# Side-chain changes in a minibinder for biogenesis of lysosome-related organelles complex 1 subunit 5

The target was biogenesis of lysosome-related organelles complex 1 subunit 5, from an arthropod.

Target sequence: MNSTLHQYLVEDAFKATDDVVNRIFNHKPFLEAEIRSMVKDFEEEPNKQCDLNQLVDGTYEKLKNIKDKQIDFIHNYCENDLVPLEQKIDRIETKMQNLLSIEQTKEDERKVKIDQFITKQNEGLAQFLQNMERRINEIDSSYEQAREQIHQKYNKKIYEK

Starting binder: MDIEELLKEIIEILKEIKELLKLLRELFKDIAKALKKLKKPDDDPEDIIDDIKFIIKGPKEDIEKVKKIPELVVELKELVKELKEILEEKE

In silico complex, binder last:
């Protein structure tokens, strides 16, 4: 009864952790096999037919072995797999931050160039329209001037008469 | 999705994965600490059961959080694939 309960609880914790680790990074098969071996050791210890005294002594030795084995696994896994993985994720994040910065800078530069182009085109168009208006006014003034000169010349010469 | 939005989403997923990996490492440290407390079998059986319960039940909420890591990794791989395709098209 107690053996079955702790087998389930230990197995569930390691299975959940193992599933997460395996899916993330395709961890080494020998580490996966070691975790499964630890779970199997827990499952088999309480179910073996043993003399009661032998069971008590054997259970102590197996618990000691399981404790040392699991602690060694945890230490090795944290230092040799998890810490380097955290460092790799950090390096990838840094690279993505740099790419984002470059992309934002390129977009900002493009927007400035487009605004400058539009402003220059609008100024050019305004200048053109102003010059056209000035030329039209000059032509109109020249016609008015020419018409007035002809009118004065014609009146003065003939009929003032 | 444009490249800037894609990069922002990738960065947020990477940050979340990193925080969950730190949580996973703390979970392992807590399990190792509980295992060091494991007593001889000739002690009271309830003490042995309590040590095992602490190993498994202690950080239940944290275990649920780290179970998100596989989903985040799948999402990250899909976004990185999309980013690679966009960058290759621009070349």
């Amino acid at each position: 009864m107690n053996s079955t309960l702790h087998q389930y609880l230990v197995e569930d914790a390691f299975k959940a952790t193992d599933d997460v680790v395996n899916r993330i990074f395709n961890h080494k098969p020998f580490l996966e096999a070691e975790i499964r071996s630890m779970v199997k050791d827990f499952e088999e210890e309480p179910n073996k037919q043993c003399d009661l005294n032998q069971l008590v002594d054997g259970t102590y030795e197996k618990l000691k072995n399981i404790k040392d084995k699991q602690i060694d696994f945890i230490h090795n896994y944290c230092e040799n797999d998890l810490v380097p993985l955290e460092q790799k994720i950090d390096r990838i994040e840094t690279k993505m931050q740099n790419l984002l910065s470059i992309e934002q800078t390129k977009e900002d530069e493009r927007k400035v160039k487009i605004d400058q182009f539009i402003t220059k085109q609008n100024e050019g168009l305004a200048q053109f329209l102003q010059n056209m208006e000035r030329r039209i006014n000059e032509i109109d003034s020249s016609y008015e001037q020419a018409r007035e000169q002809i009118h004065q010349k014609y009146n003065k010469k003939i009929y003032e008469k | 999705m444009d490249i800037e939005e894609l990069l922002k989403e990738i960065i947020e997923i990477l940050k979340e994965i990193k925080e969950l990996l730190k949580l996973l490492r703390e979970l392992f440290k807590d399990i190792a600490k509980a295992l060091k407390k494991l007593k001889k079998p000739d002690d009271d059986p309830e003490d042995i059961i309590d040590d095992i319960k602490f190993i498994i039940k202690g950080p239940k909420e944290d275990i649920e959080k780290v179970k998100k890591i596989p989903e985040l990794v799948v999402e990250l791989k899909e976004l990185v694939k999309e980013l690679k395709e966009i960058l290759e098209e621009k070349e």

All structures here were modeled, so every effect on binding is a prediction, not a measurement.

## Ile17 to Trp

Changing Ile17 to Trp in the binder's first helix made no appreciable difference to predicted binding. Isoleucine had no steady target contact, whereas tryptophan reached the target's Ala13, Phe14, Thr17 and Ile89. The extra contact brought no evident benefit, and the starting design was retained.

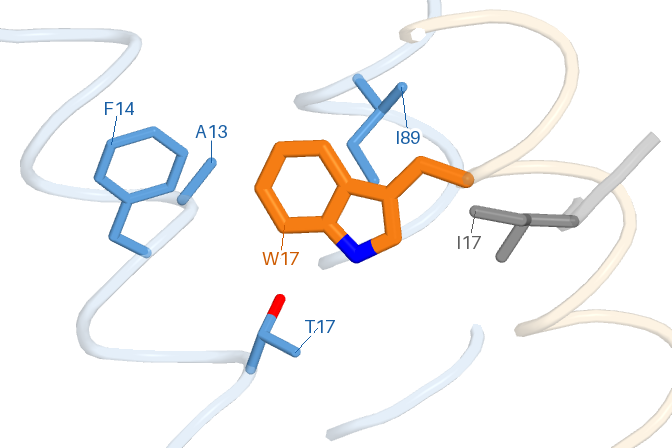
Ile17 to Trp, with the old side chain in gray, the new one in orange and target Ala13, Phe14, Thr17 and Ile89 in blue. Dashes in these pictures mark polar contacts in a single prediction; a bond that most other predictions lack is treated as absent in the text.

## Val80 to Leu

Val80 to Leu, in the second helix, was predicted to improve binding. Valine had made no consistent contact, but leucine lay against the target's Val10, Ala13 and Phe14. Its extra length probably let it cover this nonpolar patch. The variant became the best design so far.

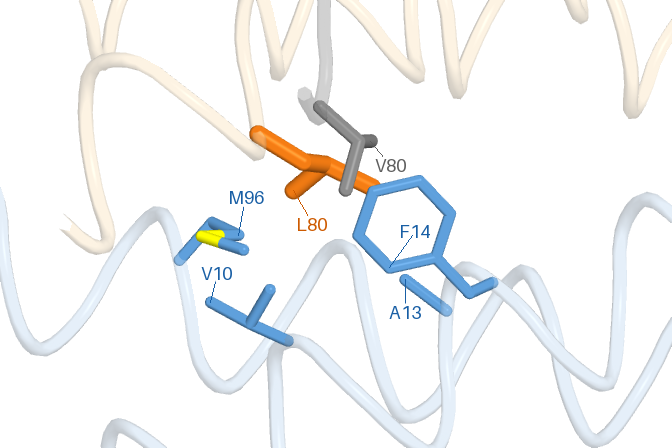
Val80 to Leu beside target Val10, Ala13, Phe14 and Met96.

## Leu7 to Phe and Ile48 to Met

With Leu7 to Phe and Ile48 to Met, the variant performed about as well in silico as the best design so far. Phe7 added the target's Met96 to leucine's partners, Leu99 and Leu100, and Met48 added Tyr60 to Leu63. Binder Leu83 lost Met96, perhaps offsetting these gains. Neither change was kept.

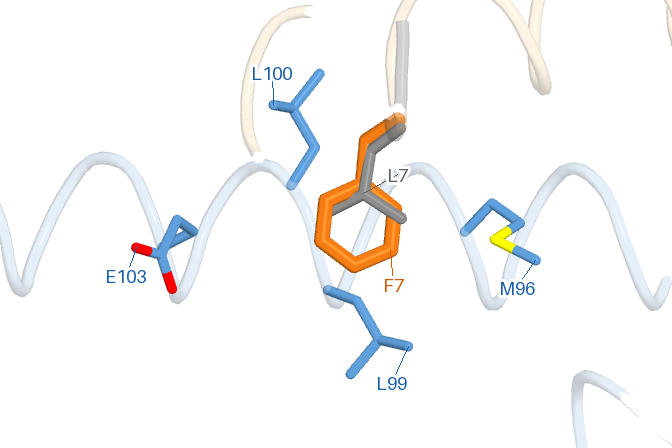
Leu7 to Phe near target Met96, Leu99, Leu100 and Glu103.

## Leu14 to Ile and Leu38 to Glu

Leu14 to Ile with Leu38 to Glu was predicted to impair binding and was dropped. Leu14 had touched the target's Ile89, Ile92 and Glu93, but isoleucine, branching nearer the backbone, exchanged the first two for Met96. In the binder's loop, Glu38 lost leucine's packing and backbone hydrogen bond with target Lys67. Either loss could have been responsible.

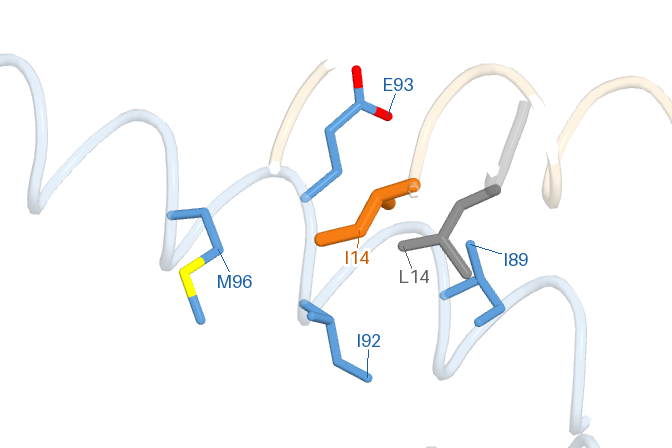
Leu14 to Ile among target Ile89, Ile92, Glu93 and Met96.

## Leu21 to Ser and Leu80 to Ala

The variant carrying Leu21 to Ser and Leu80 to Ala underperformed in silico and was set aside. Ser21 hydrogen-bonded to the target's Glu86 but gave up Val20 and Leu85, while Ala80 held Val10 and lost Ala13 and Phe14. One new polar bond apparently could not replace the nonpolar packing.

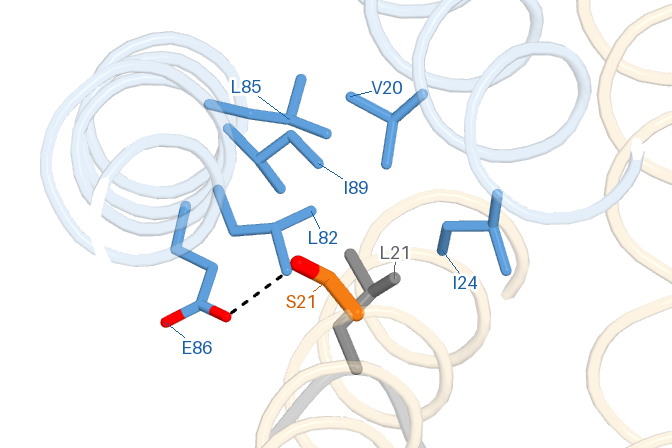
Leu21 to Ser near target Val20, Leu85 and Glu86.

## Phe28 to Leu and Pro70 to Leu

Phe28 to Leu and Pro70 to Leu together gave a variant predicted to bind better, and both were carried forward. Leu28 kept the target's Tyr77 while trading Ile74 and Leu82 for His27 and Cys78. Position 70 moved from target Phe25 to Val21. Removing proline may also have steadied the second helix, although neither change was tested alone.

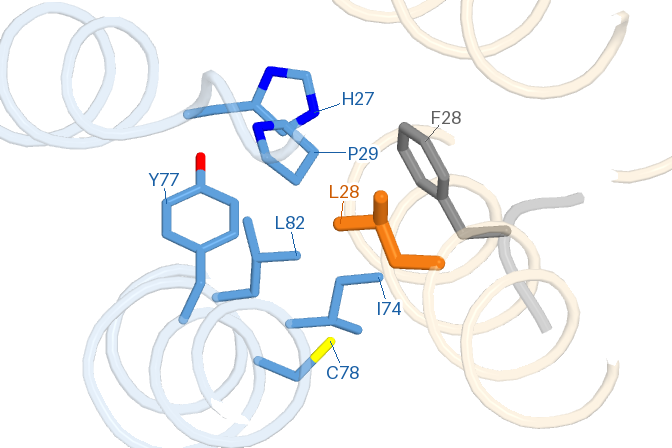
Phe28 to Leu with target His27, Ile74, Tyr77, Cys78 and Leu82.

## Ile11 to Val, Leu35 to Asp and Pro45 to Tyr

Combining Ile11 to Val, Leu35 to Asp and Pro45 to Tyr was predicted to impair binding severely, so none was kept. No reliable bound arrangement emerged. Ile11 had rested on the target's Met96, Gln97 and Leu100, Leu35 on Ile71, and Pro45 on Asn53 and Val56. A charge beside Ile71 was one plausible cause among several.

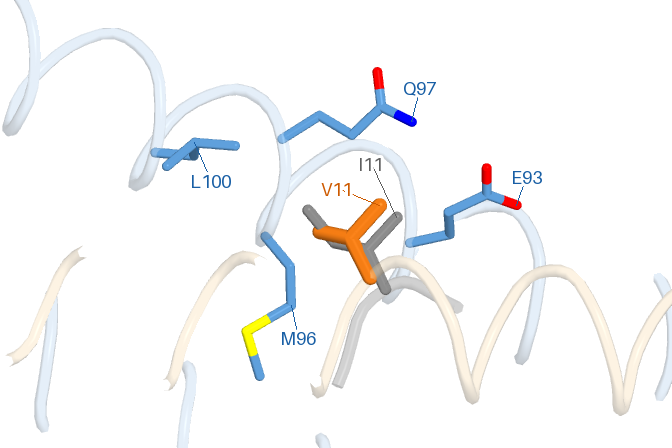
Ile11 to Val near target Met96, Gln97 and Leu100, with the variant laid onto the earlier design's pose.

## Lys22 to Arg, Ile31 to Gly and Leu35 to Tyr

A variant with Lys22 to Arg, Ile31 to Gly and Leu35 to Tyr underperformed badly in silico and was discarded. Its position on the target was uncertain. Previously, Lys22 had grazed the target's Glu86, Ile31 had met Phe30, and Leu35 had met Ile71. Glycine may have weakened the helix, or tyrosine may have fitted poorly.

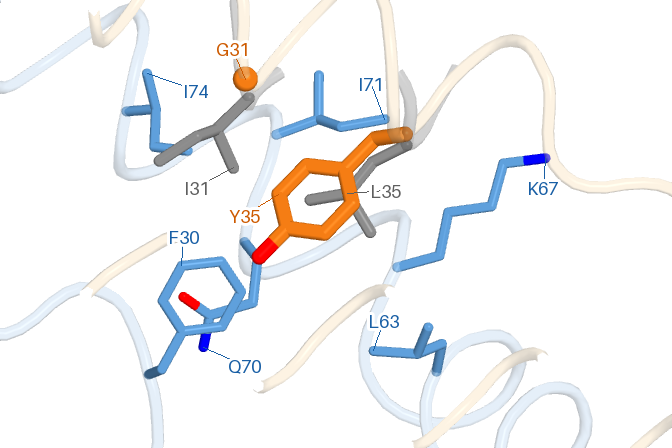
Leu35 to Tyr and Ile31 to Gly near target Phe30, Ile71 and Ile74, overlaid on the earlier design's pose.

## Ile17 to Ala, Leu21 to Lys and Leu38 to Ile

Predicted binding was far worse after Ile17 to Ala, Leu21 to Lys and Leu38 to Ile, and the variant was rejected. It could not be placed with confidence. The original residues had covered the target's Ile89 (Ile17), Leu85 and Glu86 (Leu21), and Tyr60 and Leu63 (Leu38). Disturbing these largely nonpolar contacts together was probably too costly.

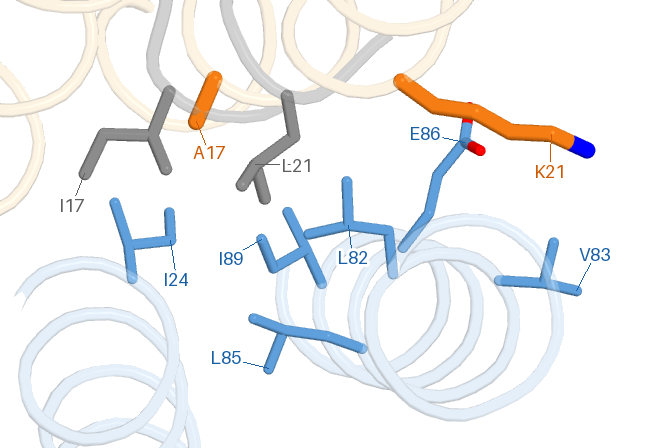
Leu21 to Lys and Ile17 to Ala near target Leu85, Glu86 and Ile89.

## Lys18 to Arg and Ile52 to Thr

Lys18 to Arg with Ile52 to Thr was predicted to bind far worse and went no further. Arginine preserved lysine's salt bridges to the target's Asp90 and Glu93, though not its packing on Asp90. Thr52 lost isoleucine's hold on target Phe42 and Thr59, only brushing Val39 and Leu63. The smaller, polar threonine seemed the likelier cause, but was not isolated.

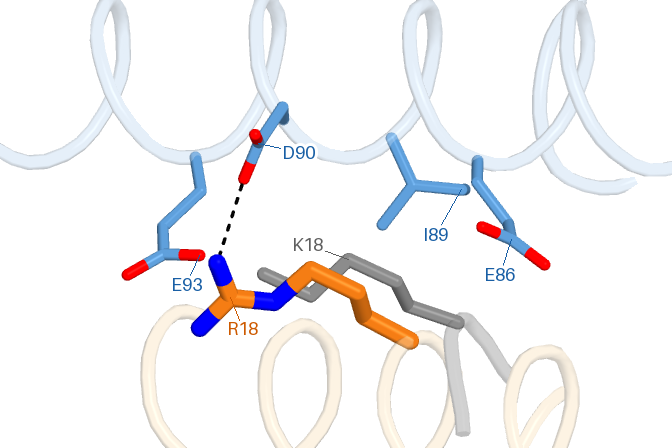
Lys18 to Arg beside target Asp90 and Glu93.

## Leu14 to Glu

On its own, Leu14 to Glu was predicted to impair binding greatly, so leucine stayed. Glutamate still touched the target's Ile92 and Glu93 and hydrogen-bonded to the Glu93 backbone, but lost Ile89. A carboxylate was probably ill suited to a site both hydrophobic and flanked by negative charge.

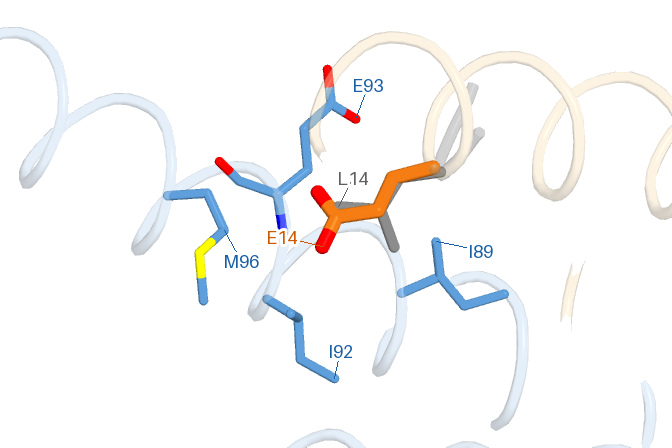
Leu14 to Glu among target Ile89, Ile92 and Glu93, with the old binder laid onto the new pose.

## Leu24 to Ile

Leu24 to Ile left predicted binding essentially unchanged and was not adopted. Leucine had leaned on the target's Leu82, while isoleucine only skimmed that residue and the target's own Ile24. Close packing here therefore seemed dispensable.

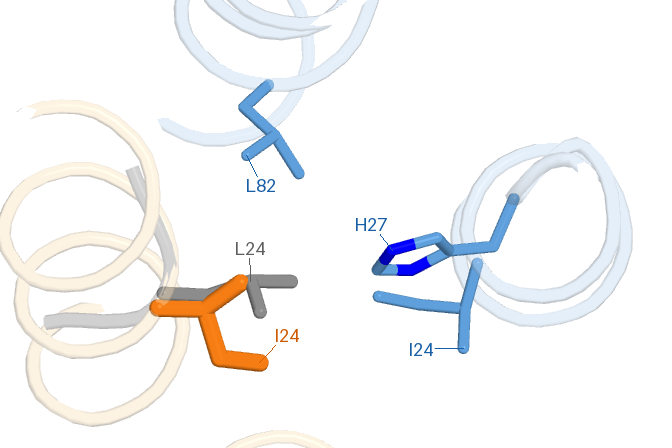
Binder Leu24 to Ile near target Ile24, His27 and Leu82.

## Lys15 to Gln, Leu24 to Lys and Lys84 to Arg

The variant with Lys15 to Gln, Leu24 to Lys and Lys84 to Arg outperformed the best design so far in silico and replaced it. Gln15 added a hydrogen bond to an existing contact with the target's Glu93. Lys24 extended from target Leu82 to Ile24 and Tyr77. Where Lys84 had scarcely reached target Val10, arginine lay against Val10 and Phe14 and formed a salt bridge with Glu11. Any of the three could have contributed.

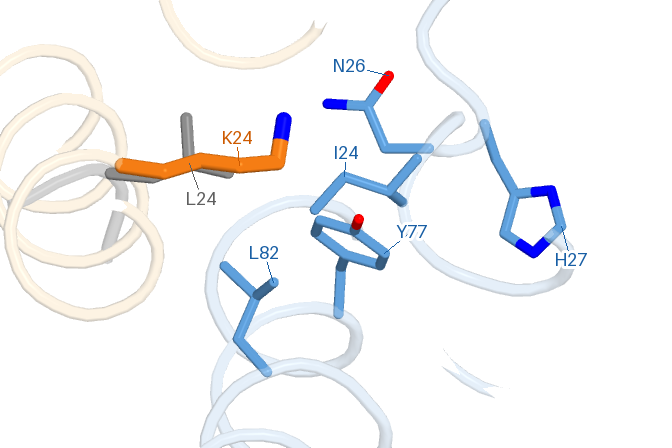
Binder Leu24 to Lys with target Ile24, Tyr77 and Leu82.

## Lys36 to Val and Leu87 to Gln

Lys36 to Val and Leu87 to Gln had little net effect in silico and were not kept. Position 36 exchanged a backbone hydrogen bond to the target's Lys67 for packing on Ile71, and position 87 shifted from His6 to Gln7. Both sites appeared tolerant.

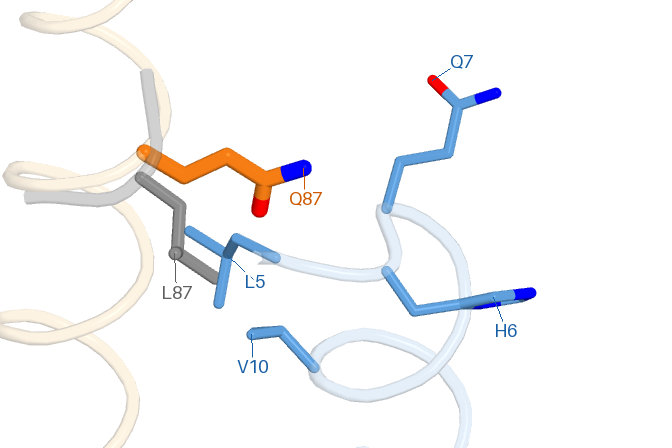
Leu87 to Gln near target His6 and Gln7.

## Ile10 to Val, Lys24 to Glu and Leu35 to Ala

Together, Ile10 to Val, Lys24 to Glu and Leu35 to Ala were predicted to impair binding, and all were dropped. Val10 retained the target's Met96. Glu24 kept Leu82 and hydrogen-bonded to His27, but lost target Ile24 and Tyr77. Ala35 kept Ile71 but no longer reached Leu63 or Lys67. Reduced packing at either of the last two positions could explain the decline.

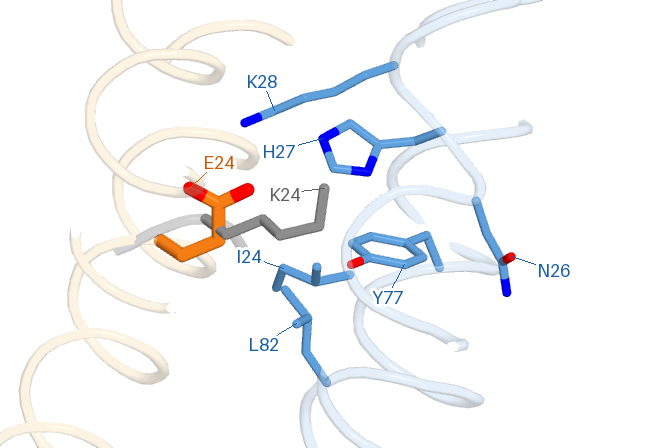
Lys24 to Glu with target Ile24, His27, Tyr77 and Leu82.

## Ile3 to Met, Lys36 to Glu and Leu87 to Ile

Ile3 to Met, Lys36 to Glu and Leu87 to Ile were predicted to bind about as well as the residues they replaced, which stayed. Met3 added the target's Leu99 to Glu103, Glu36 traded the Lys67 hydrogen bond for Ile71, and Ile87 remained on His6. These modest exchanges again suggested tolerant sites.

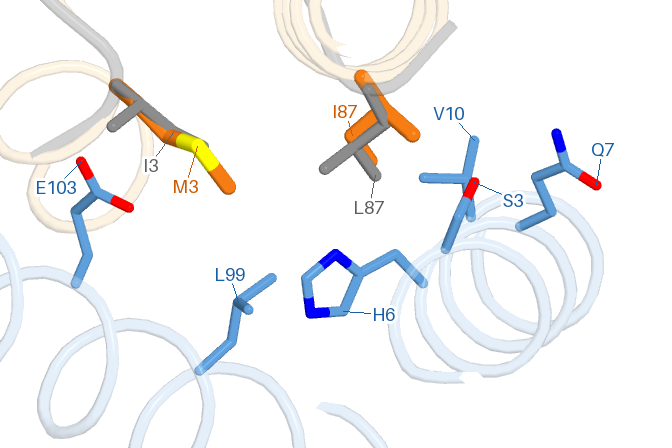
Leu87 to Ile and Ile3 to Met near target His6, Leu99 and Glu103.

## Lys29 to Arg, Leu80 to Glu and Glu91 to Tyr

With Lys29 to Arg, Leu80 to Glu and Glu91 to Tyr, the variant underperformed by a wide margin in silico and was abandoned. Position 29 loosened its contact with the target's Cys78. Position 91, formerly grazing Ser3, hydrogen-bonded to Glu103 and Lys106. Glu80 lost target Ala13 and hardly touched Phe14, and binder Lys77 and Lys81 also left that ring. Charge at this nonpolar patch was a likely, though unisolated, cause.

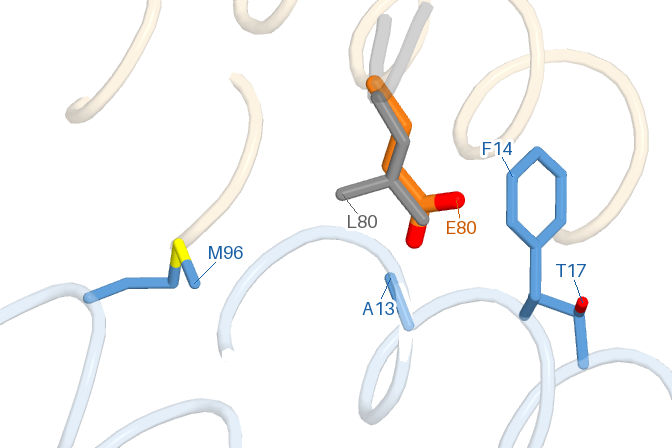
Leu80 to Glu beside target Ala13, Phe14, Thr17 and Met96.

## The final design and what the target favors

The best design overall carried Lys15 to Gln, Leu24 to Lys, Phe28 to Leu, Pro70 to Leu, Val80 to Leu and Lys84 to Arg. It was predicted to bind far better than the starting design, with a confidently modeled interface.

Final binder: MDIEELLKEIIEILQEIKELLKLKRELLKDIAKALKKLKKPDDDPEDIIDDIKFIIKGPKEDIEKVKKILELVVELKELLKELREILEEKE

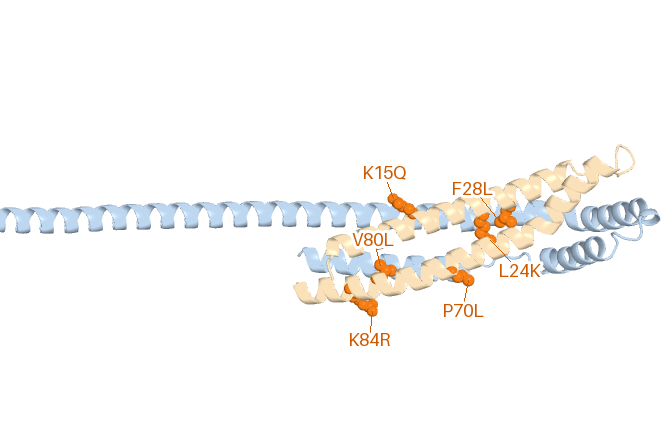
The final complex, with the target pale blue, the binder pale orange and side chains differing from the start as orange spheres.

The predictions favored nonpolar packing along both binder helices. The clearest cases, each supported by a single change, were Leu14 against the target's Ile89 and Ile92, and Leu80 against Ala13 and Phe14. Combined changes also pointed to keeping Leu21 on target Leu85, Leu35 on Leu63 and Ile71, Leu38 on Tyr60, and Ile52 on Phe42, and to leucines at binder positions 28 and 70.

Among polar residues, the favored design paired binder Lys18, Arg25 and Arg84 with the target's Asp90 and Glu93, Glu86, and Glu11, respectively. Gln15 hydrogen-bonded to target Glu93, and Lys24 lay along Tyr77. Binder positions 3, 36 and 87 accepted alternatives, and extra bulk at 7, 17 or 48 brought no predicted gain.

The predictions argued against shrinking the nonpolar anchors or making them polar, above all with acidic side chains, even where the replacement offered a new hydrogen bond.